Scientist: The target is a carboxymuconolactone decarboxylase-like domain-containing protein from Mycobacteriales: MTNENGQRAAAGLATMRGMLGPEVVERLTKRNEIAPNWHRWTTEVLFGDAWQGADLDLRTRSMITVAALIPLSFPRELGLHMRGALHNGVTIEELAAIIQHVGFYAGWPAAGQSLNILTEIASETVDDHVS

The starting nanobody, numbered sequentially like the target, is: QVQLVESGGGLVQAGGSLRLSCAASGSISNIVAMGWYRQAPGKQREVVATSLGRTIPLYADSVKGRFTISRDNDKNTVDLQMNNLKPEDTADYYCRAYLYLTGEPASHYWGQGTQVTVSS

This is the structural model for those sequences.
Amino acid sequence: MTNENGQRAAAGLATMRGMLGPEVVERLTKRNEIAPNWHRWTTEVLFGDAWQGADLDLRTRSMITVAALIPLSFPRELGLHMRGALHNGVTIEELAAIIQHVGFYAGWPAAGQSLNILTEIASETVDDHVS
Amino acid sequence: QVQLVESGGGLVQAGGSLRLSCAASGSISNIVAMGWYRQAPGKQREVVATSLGRTIPLYADSVKGRFTISRDNDKNTVDLQMNNLKPEDTADYYCRAYLYLTGEPASHYWGQGTQVTVSS
Repeated sequence: MTNENGQRAAAGLATMRGMLGPEVVERLTKRNEIAPNWHRWTTEVLFGDAWQGADLDLRTRSMITVAALIPLSFPRELGLHMRGALHNGVTIEELAAIIQHVGFYAGWPAAGQSLNILTEIASETVDDHVS
Repeated sequence: QVQLVESGGGLVQAGGSLRLSCAASGSISNIVAMGWYRQAPGKQREVVATSLGRTIPLYADSVKGRFTISRDNDKNTVDLQMNNLKPEDTADYYCRAYLYLTGEPASHYWGQGTQVTVSS
């Protein structure tokens, strides 16, 4: 086993834990007997190689990923990547701007759904319940 | 580890002004929201004002028009300018932040609090 594969796996797991949280990391990295390479490619290639490229930083990659997910019908994945983008230094204002910009090209209903998701995420940052 | 340190509390006469400040320190990758809560004796802690993102202020109805929240993203600070203070503003004021540490999920963090007393 080469140090490069171990280094990509470690980098991939670190990026996944920061962006997606431990429960999602556990689910995405769980061994799959039907698709035995799924775990390895997710960890070592997608997050451990593609997301590690110096040509685009993590912040930029998150903005691109969110933009690509807005017109798709995967609201859970969009929410996860909005949170990942926040982890990577994207701001609430920038996410709202991305949603509105993409809406002019990909459709106002998709942008509206995306804005509802962002609004829900933002509401978690403000706690009106005090004990 | 994260520290939130408040300053600026004290005793002031009704109609007066105070400015609270809170500074966040640590291995912070992003502060998503930063703001102020208060707790008067015998009451539940309540939100006063929150800076959502870098520029979006949210205020409790009881302080709108009298309090102004502002954030300095370069210094990781949030300030609360409190004008036209009333005795009912008397409380312990707490800084709160929702933020990411590098490589960790987001969490809420609290400061230790600073006392504001408004005398009639």

Colleague: All structures and binding effects here are computed predictions, not measurements.

Scientist: Binder Y100 hydrogen-bonds to the target's R83 backbone and rests against L86 and H87, while binder G103's backbone bonds to H87. Is Y100N+G103Y likely to gain or lose affinity?

Colleague: Likely to lose a great deal, so the starting design remains our template. No reliable pose emerges. Asparagine may be too small to replace the ring, or tyrosine too bulky at 103.

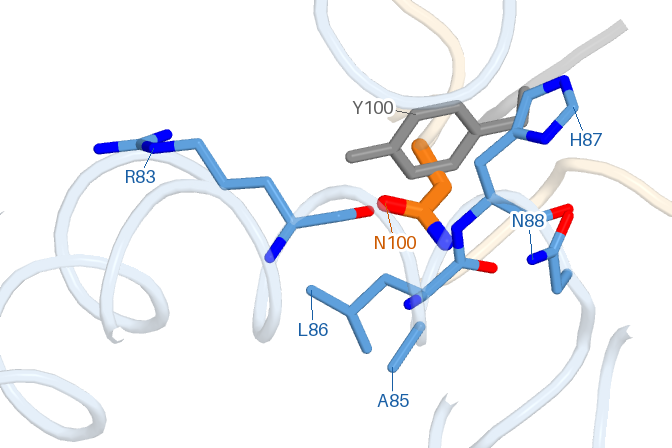
Y100N overlaid on the earlier pose near target R83, L86 and H87, with the old side chain gray, the new orange and target residues blue. These views use one predicted model apiece and draw its polar contacts as dashes; the text follows the consensus of the predictions, so the two can differ.

Scientist: Binder S29 hydrogen-bonds to the target's H87 backbone, and L58 grazes target V126. Should S29I+L58R be avoided?

Colleague: No, it boosts predicted binding and becomes the template. I29 lies against target H87, and R58 forms a salt bridge with target D128. Binder L52 gains target V126, though G103 loses its bond. The charge pair plausibly helps, but neither change is isolated.

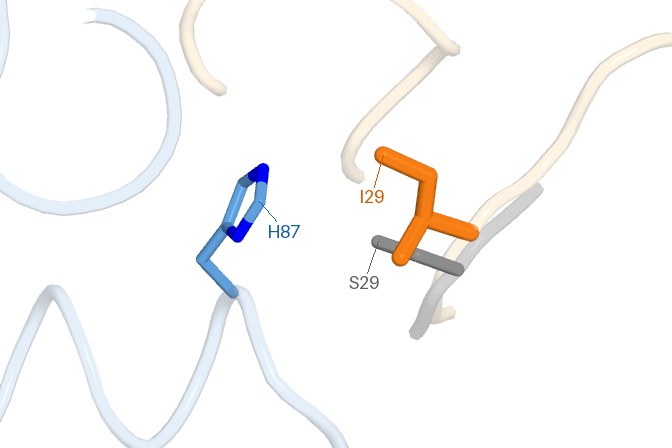
S29I beside target H87.

Scientist: Besides that R58 bridge, binder S51 brushes target V126, G53 target I92 and E93, and R96 target D127 and V130. With S51Y+G53R+R58F+R96W, would binding get stronger?

Colleague: No, it is predicted to weaken sharply, leaving no dependable pose. Phenylalanine cannot keep the salt bridge, and the other large side chains may crowd the interface.

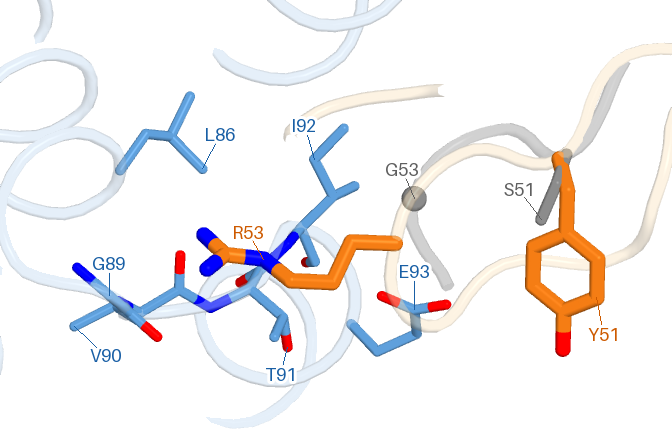
G53R and S51Y overlaid on the earlier pose near target T91, I92 and E93.

Scientist: Binder N30 bonds to the target's L86 backbone and touches G89, while L52 meets target A122 and V126 between the lightly engaged S51 and G53. If N30D+S51V+L52E+G53E were made, would binding suffer?

Colleague: Yes, predicted binding suffers badly, and the placement is uncertain. Three added acidic groups may be unwelcome on a surface bearing target E93.

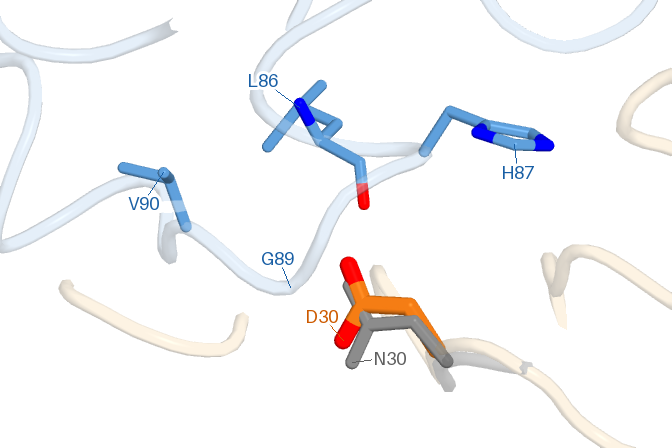
N30D overlaid on the earlier pose near target L86, G89 and V90.

Scientist: Binder I29 touches target H87 and R58 pairs with target D128, while L99 and L101 make no lasting contact. Is I29S+R58I+L99V+L101P likely to gain or lose affinity?

Colleague: Likely neither, so the template stays. The bridge disappears, and S29 and P101 only skim target H87. New hydrogen bonds from binder R96 to the target's D127 backbone and from G103 to target H87 may compensate.

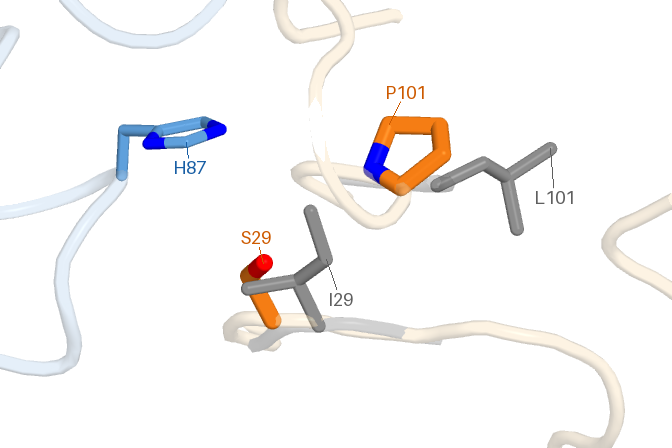
I29S and L101P beside target H87.

Scientist: Binder I56 leans on target E93, G53 grazes it, N30 bonds to target L86, and R58 holds its bridge. Should N30T+G53D+I56L+R58F be avoided?

Colleague: Yes, predicted binding drops steeply. T30 bonds to the target's H87 backbone instead, D53 meets target T91, and L56 and F58 have no stable partners. Lost contacts and an acid near target E93 could both contribute.

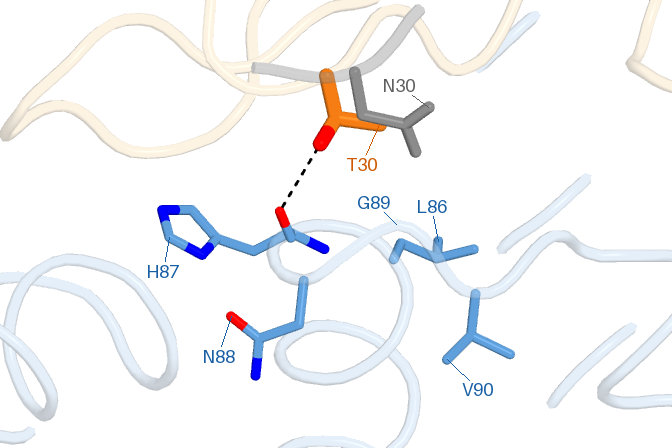
N30T among target L86, H87, G89 and V90.

Scientist: Binder R54 lies against target T91 and bonds through its backbone to E93, while Y98 rests on target T125. If the binder carried R54L+Y98H, would binding get stronger?

Colleague: No, it is expected to weaken greatly. L54 keeps the backbone bond but loses T91, H98 still touches T125, and binder H108 loses its bond to the target's E124 backbone. These modest shifts don't readily explain so large a loss.

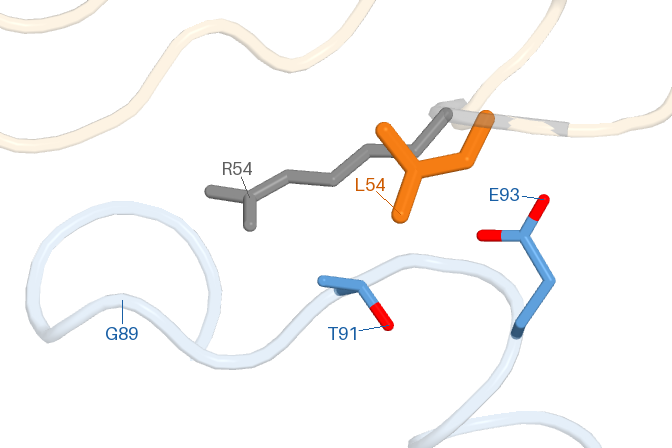
R54L near target G89, T91 and E93.

Scientist: Binder I29 and Y100 both touch target H87, with R54 on target T91 and Y98 on target T125. If I29F+R54Y+Y98D+Y100S were made, would binding suffer?

Colleague: Yes, severely in the prediction, with no trustworthy pose. Removing both tyrosine rings from the binder's CDR3 loop probably strips away useful packing.

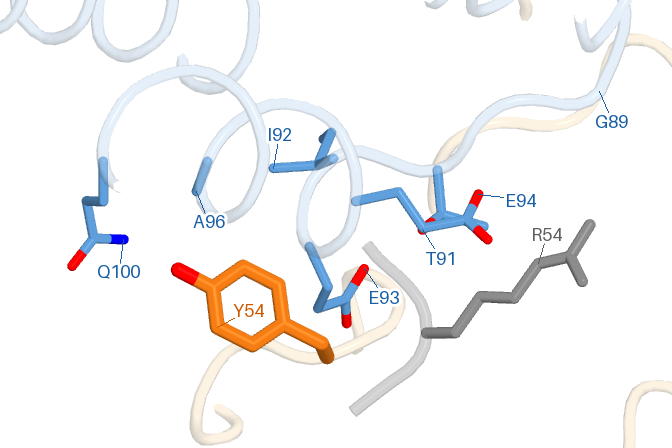
R54Y overlaid on the earlier pose near target T91, I92 and E93.

Scientist: Binder T50, L52 and, faintly, S51 touch target V126, while Y100 covers target L86 and H87. Is T50D+S51M+L52I+Y100W likely to gain or lose affinity?

Colleague: Likely to lose heavily, and the new contacts are unresolved. A charge against valine may be costly, and tryptophan may not fit where tyrosine does.

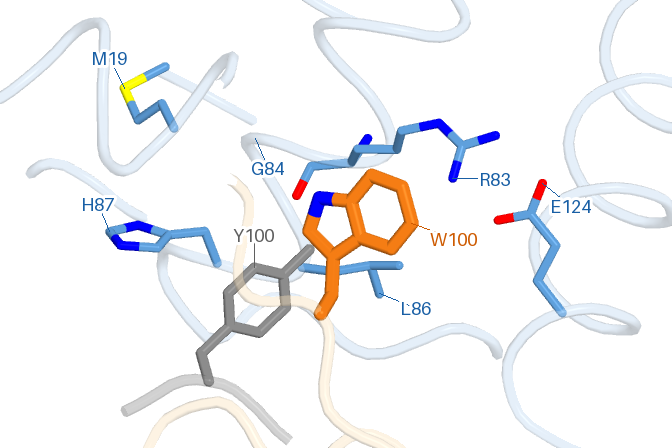
Y100W overlaid on the earlier pose near target R83, L86 and H87.

Scientist: Again binder T50 meets target V126 and R54 meets target T91 and E93, whereas P57 and T102 lack steady partners. Should T50W+R54F+P57L+T102N be avoided?

Colleague: No, it improves predicted binding and becomes the template. W50 covers target T125 and V126 and hydrogen-bonds to T125. F54 keeps the backbone bond, L57 stays free, and N102 grazes target H87. Binder framework residues Y37, R45 and V47 gain contacts with target D127, V130 and V126, respectively. A broader hold on the target's tail may explain the gain.

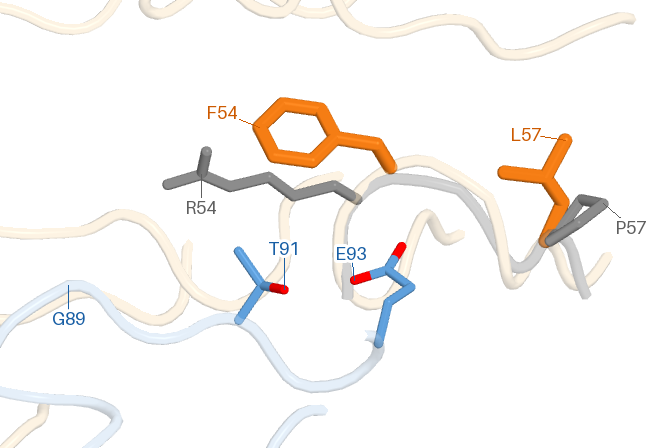
R54F and P57L with target G89, T91 and E93.

Scientist: Binder I29 now only brushes target H87, V32 sits against target L86 and I92, and F54 and T55 bond to target E93. With I29N+V32W+F54N+T55I, would binding get stronger?

Colleague: No, it is predicted to weaken markedly. N29 bonds to H87, W32 reaches target R83 and T125, and N54 and I55 keep their backbone bonds. However, threonine's side-chain bond to E93 goes, binder N30 loses target G89 and V90, and Y100 loses target L86. The tryptophan may be displacing its neighbours.

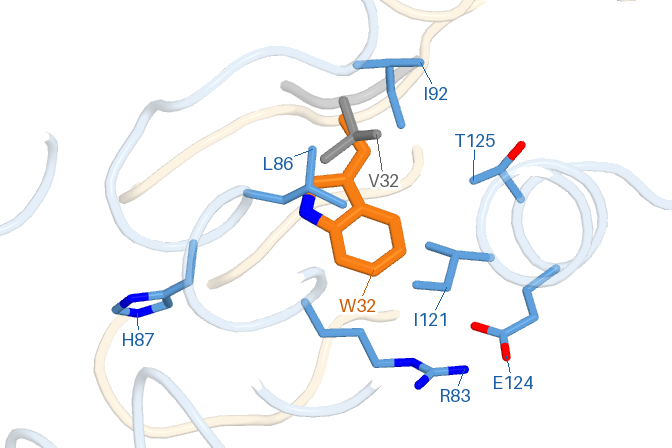
V32W among target R83, L86, I92 and T125.

Scientist: Binder G53 scarcely reaches target E93, and A106 has no lasting contact. If G53Q+A106G were made, would binding suffer?

Colleague: No, predicted binding actually improves, making this the template. Q53 settles against target T91, while G106 remains unengaged. Binder L52 trades target A122 and T125 for E93, which F54 also now lies against. A closer fit of the CDR2 loop may be responsible, though an indirect effect of G106 is possible.

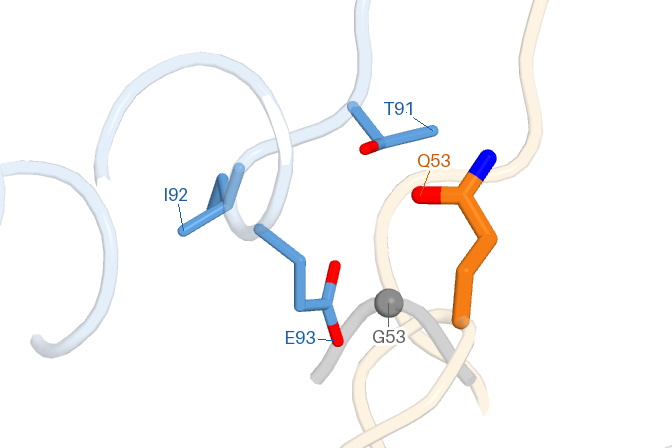
G53Q beside target T91, I92 and E93.

Scientist: Binder I29 skims target H87 through G89, and Y100 rests on target L86 and H87. Is I29K+Y100E likely to gain or lose affinity?

Colleague: Likely to lose a lot. K29 finds no stable partner, E100 only grazes target T91 and I92, and binder N30 and G103 each lose a hydrogen bond. Glutamate probably cannot supply the ring's broad packing surface.

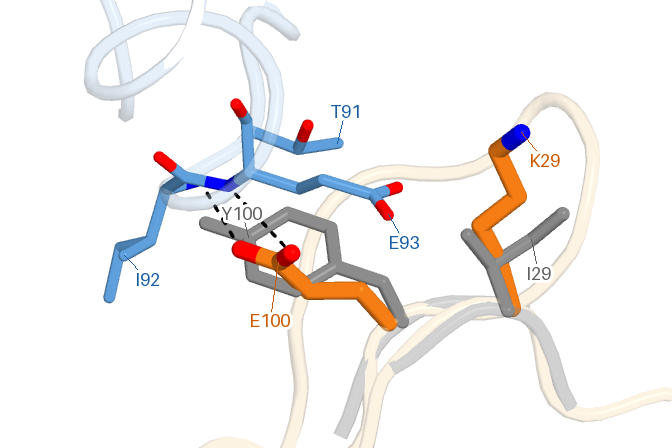
Y100E and I29K with target T91, I92 and E93, the old binder overlaid on the new pose.

Scientist: Binder A33 touches target T125, Q53 touches target T91, T55 bonds to target E93, and L101 brushes target H87. Should A33V+Q53L+T55Y+L101F be avoided?

Colleague: Yes, computed binding falls sharply. V33 meets target V126 and L53 meets target I92 and E93, but Y55 and F101 hold nothing steadily, and binder W50 loses T125. The new hydrophobic contacts seemingly cannot repay the lost hydrogen bonds.

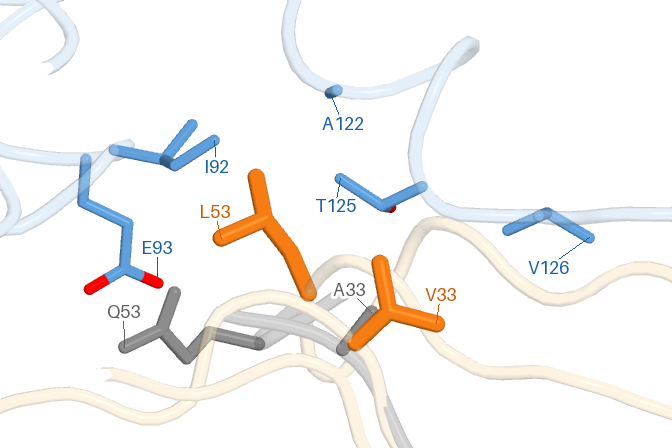
Q53L and A33V with target I92, E93, T125 and V126, the old binder overlaid on the new pose.

Scientist: Binder T55 bonds to target E93 through backbone and side chain, and G103's backbone bonds to target H87. If the binder carried T55A+G103S, would binding get stronger?

Colleague: No, it is expected to be far weaker. S103 keeps its bond, while A55 lets go of E93. That suggests threonine's hydroxyl matters as a partner for the carboxylate, although serine could also strain CDR3.

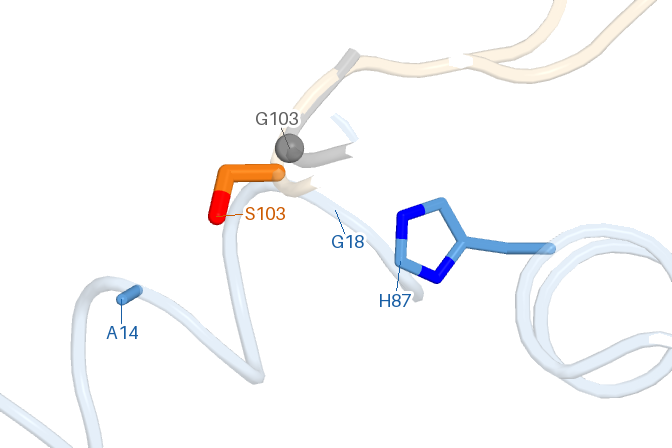
G103S near target A14, G18 and H87.

Scientist: Binder L57 grazes target A122 and T125, and R96 now forms a salt bridge with target D127. If L57T+R96Y were made, would binding suffer?

Colleague: Yes, modelled binding suffers greatly. T57 disengages, and Y96 lies against target T125 and V126, bonding to the T125 backbone. The bridge is gone, as are contacts from binder Q44 and R45 to target H129 and V130. Arginine's charge may help secure that tail.

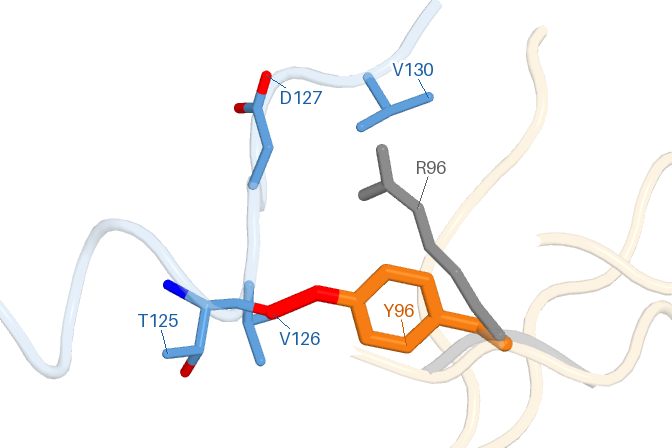
R96Y near target T125, V126, D127 and V130.

Scientist: Binder A33 sits against target T125, and Y100 against target L86 and H87. Is A33L+Y100H likely to gain or lose affinity?

Colleague: Likely to lose substantially, with no convincing pose. Leucine may overfill alanine's space, and histidine may pack less well than tyrosine.

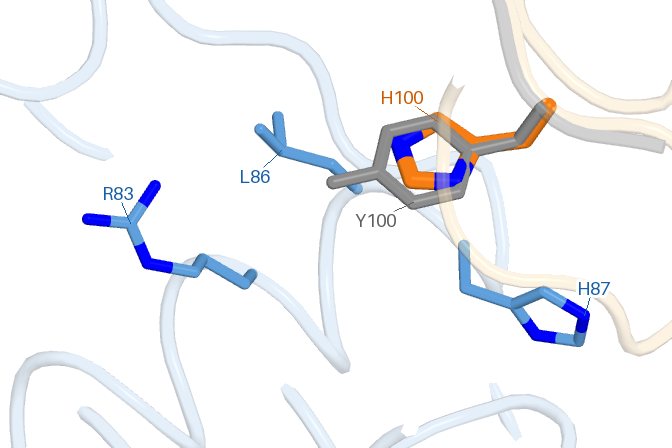
Y100H overlaid on the earlier pose near target R83, L86 and H87.

Scientist: Which design comes out best?

Colleague: The mutant carrying S29I+T50W+G53Q+R54F+P57L+L58R+T102N+A106G. It has a confidently modelled interface and is predicted to bind far better than the start: QVQLVESGGGLVQAGGSLRLSCAASGSIINIVAMGWYRQAPGKQREVVAWSLQFTILRYADSVKGRFTISRDNDKNTVDLQMNNLKPEDTADYYCRAYLYLNGEPGSHYWGQGTQVTVSS

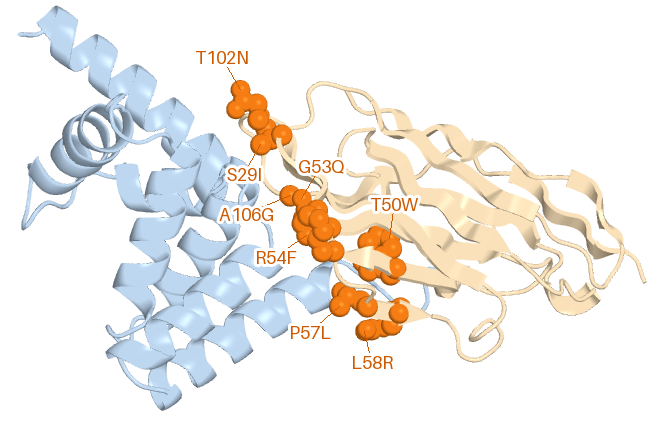
The final complex, with the target pale blue, the binder pale orange and side chains that differ from the start as orange spheres.

Scientist: So what does this target want from a binder?

Colleague: Along target L86 to E93, the predictions favor binder N30 for backbone hydrogen bonds, a compact V32 and aromatic Y100 for packing, Q53 against target T91, and T55's hydroxyl for target E93. Binder position 54 bonds through its backbone and keeps that bond with several side chains.

Along target T125 to V130, they favor a small A33 and aromatic W50 and Y98 on the binder, supported by framework contacts. Binder R96 and R58 complement the acidic target D127 and D128, although one mutant loses R58 without a net predicted cost.

They disfavor replacing binder Y100, T55 or N30, enlarging 32 or 33, and adding acids to CDR2. Every mutant combines changes, so these single-position preferences remain inferences.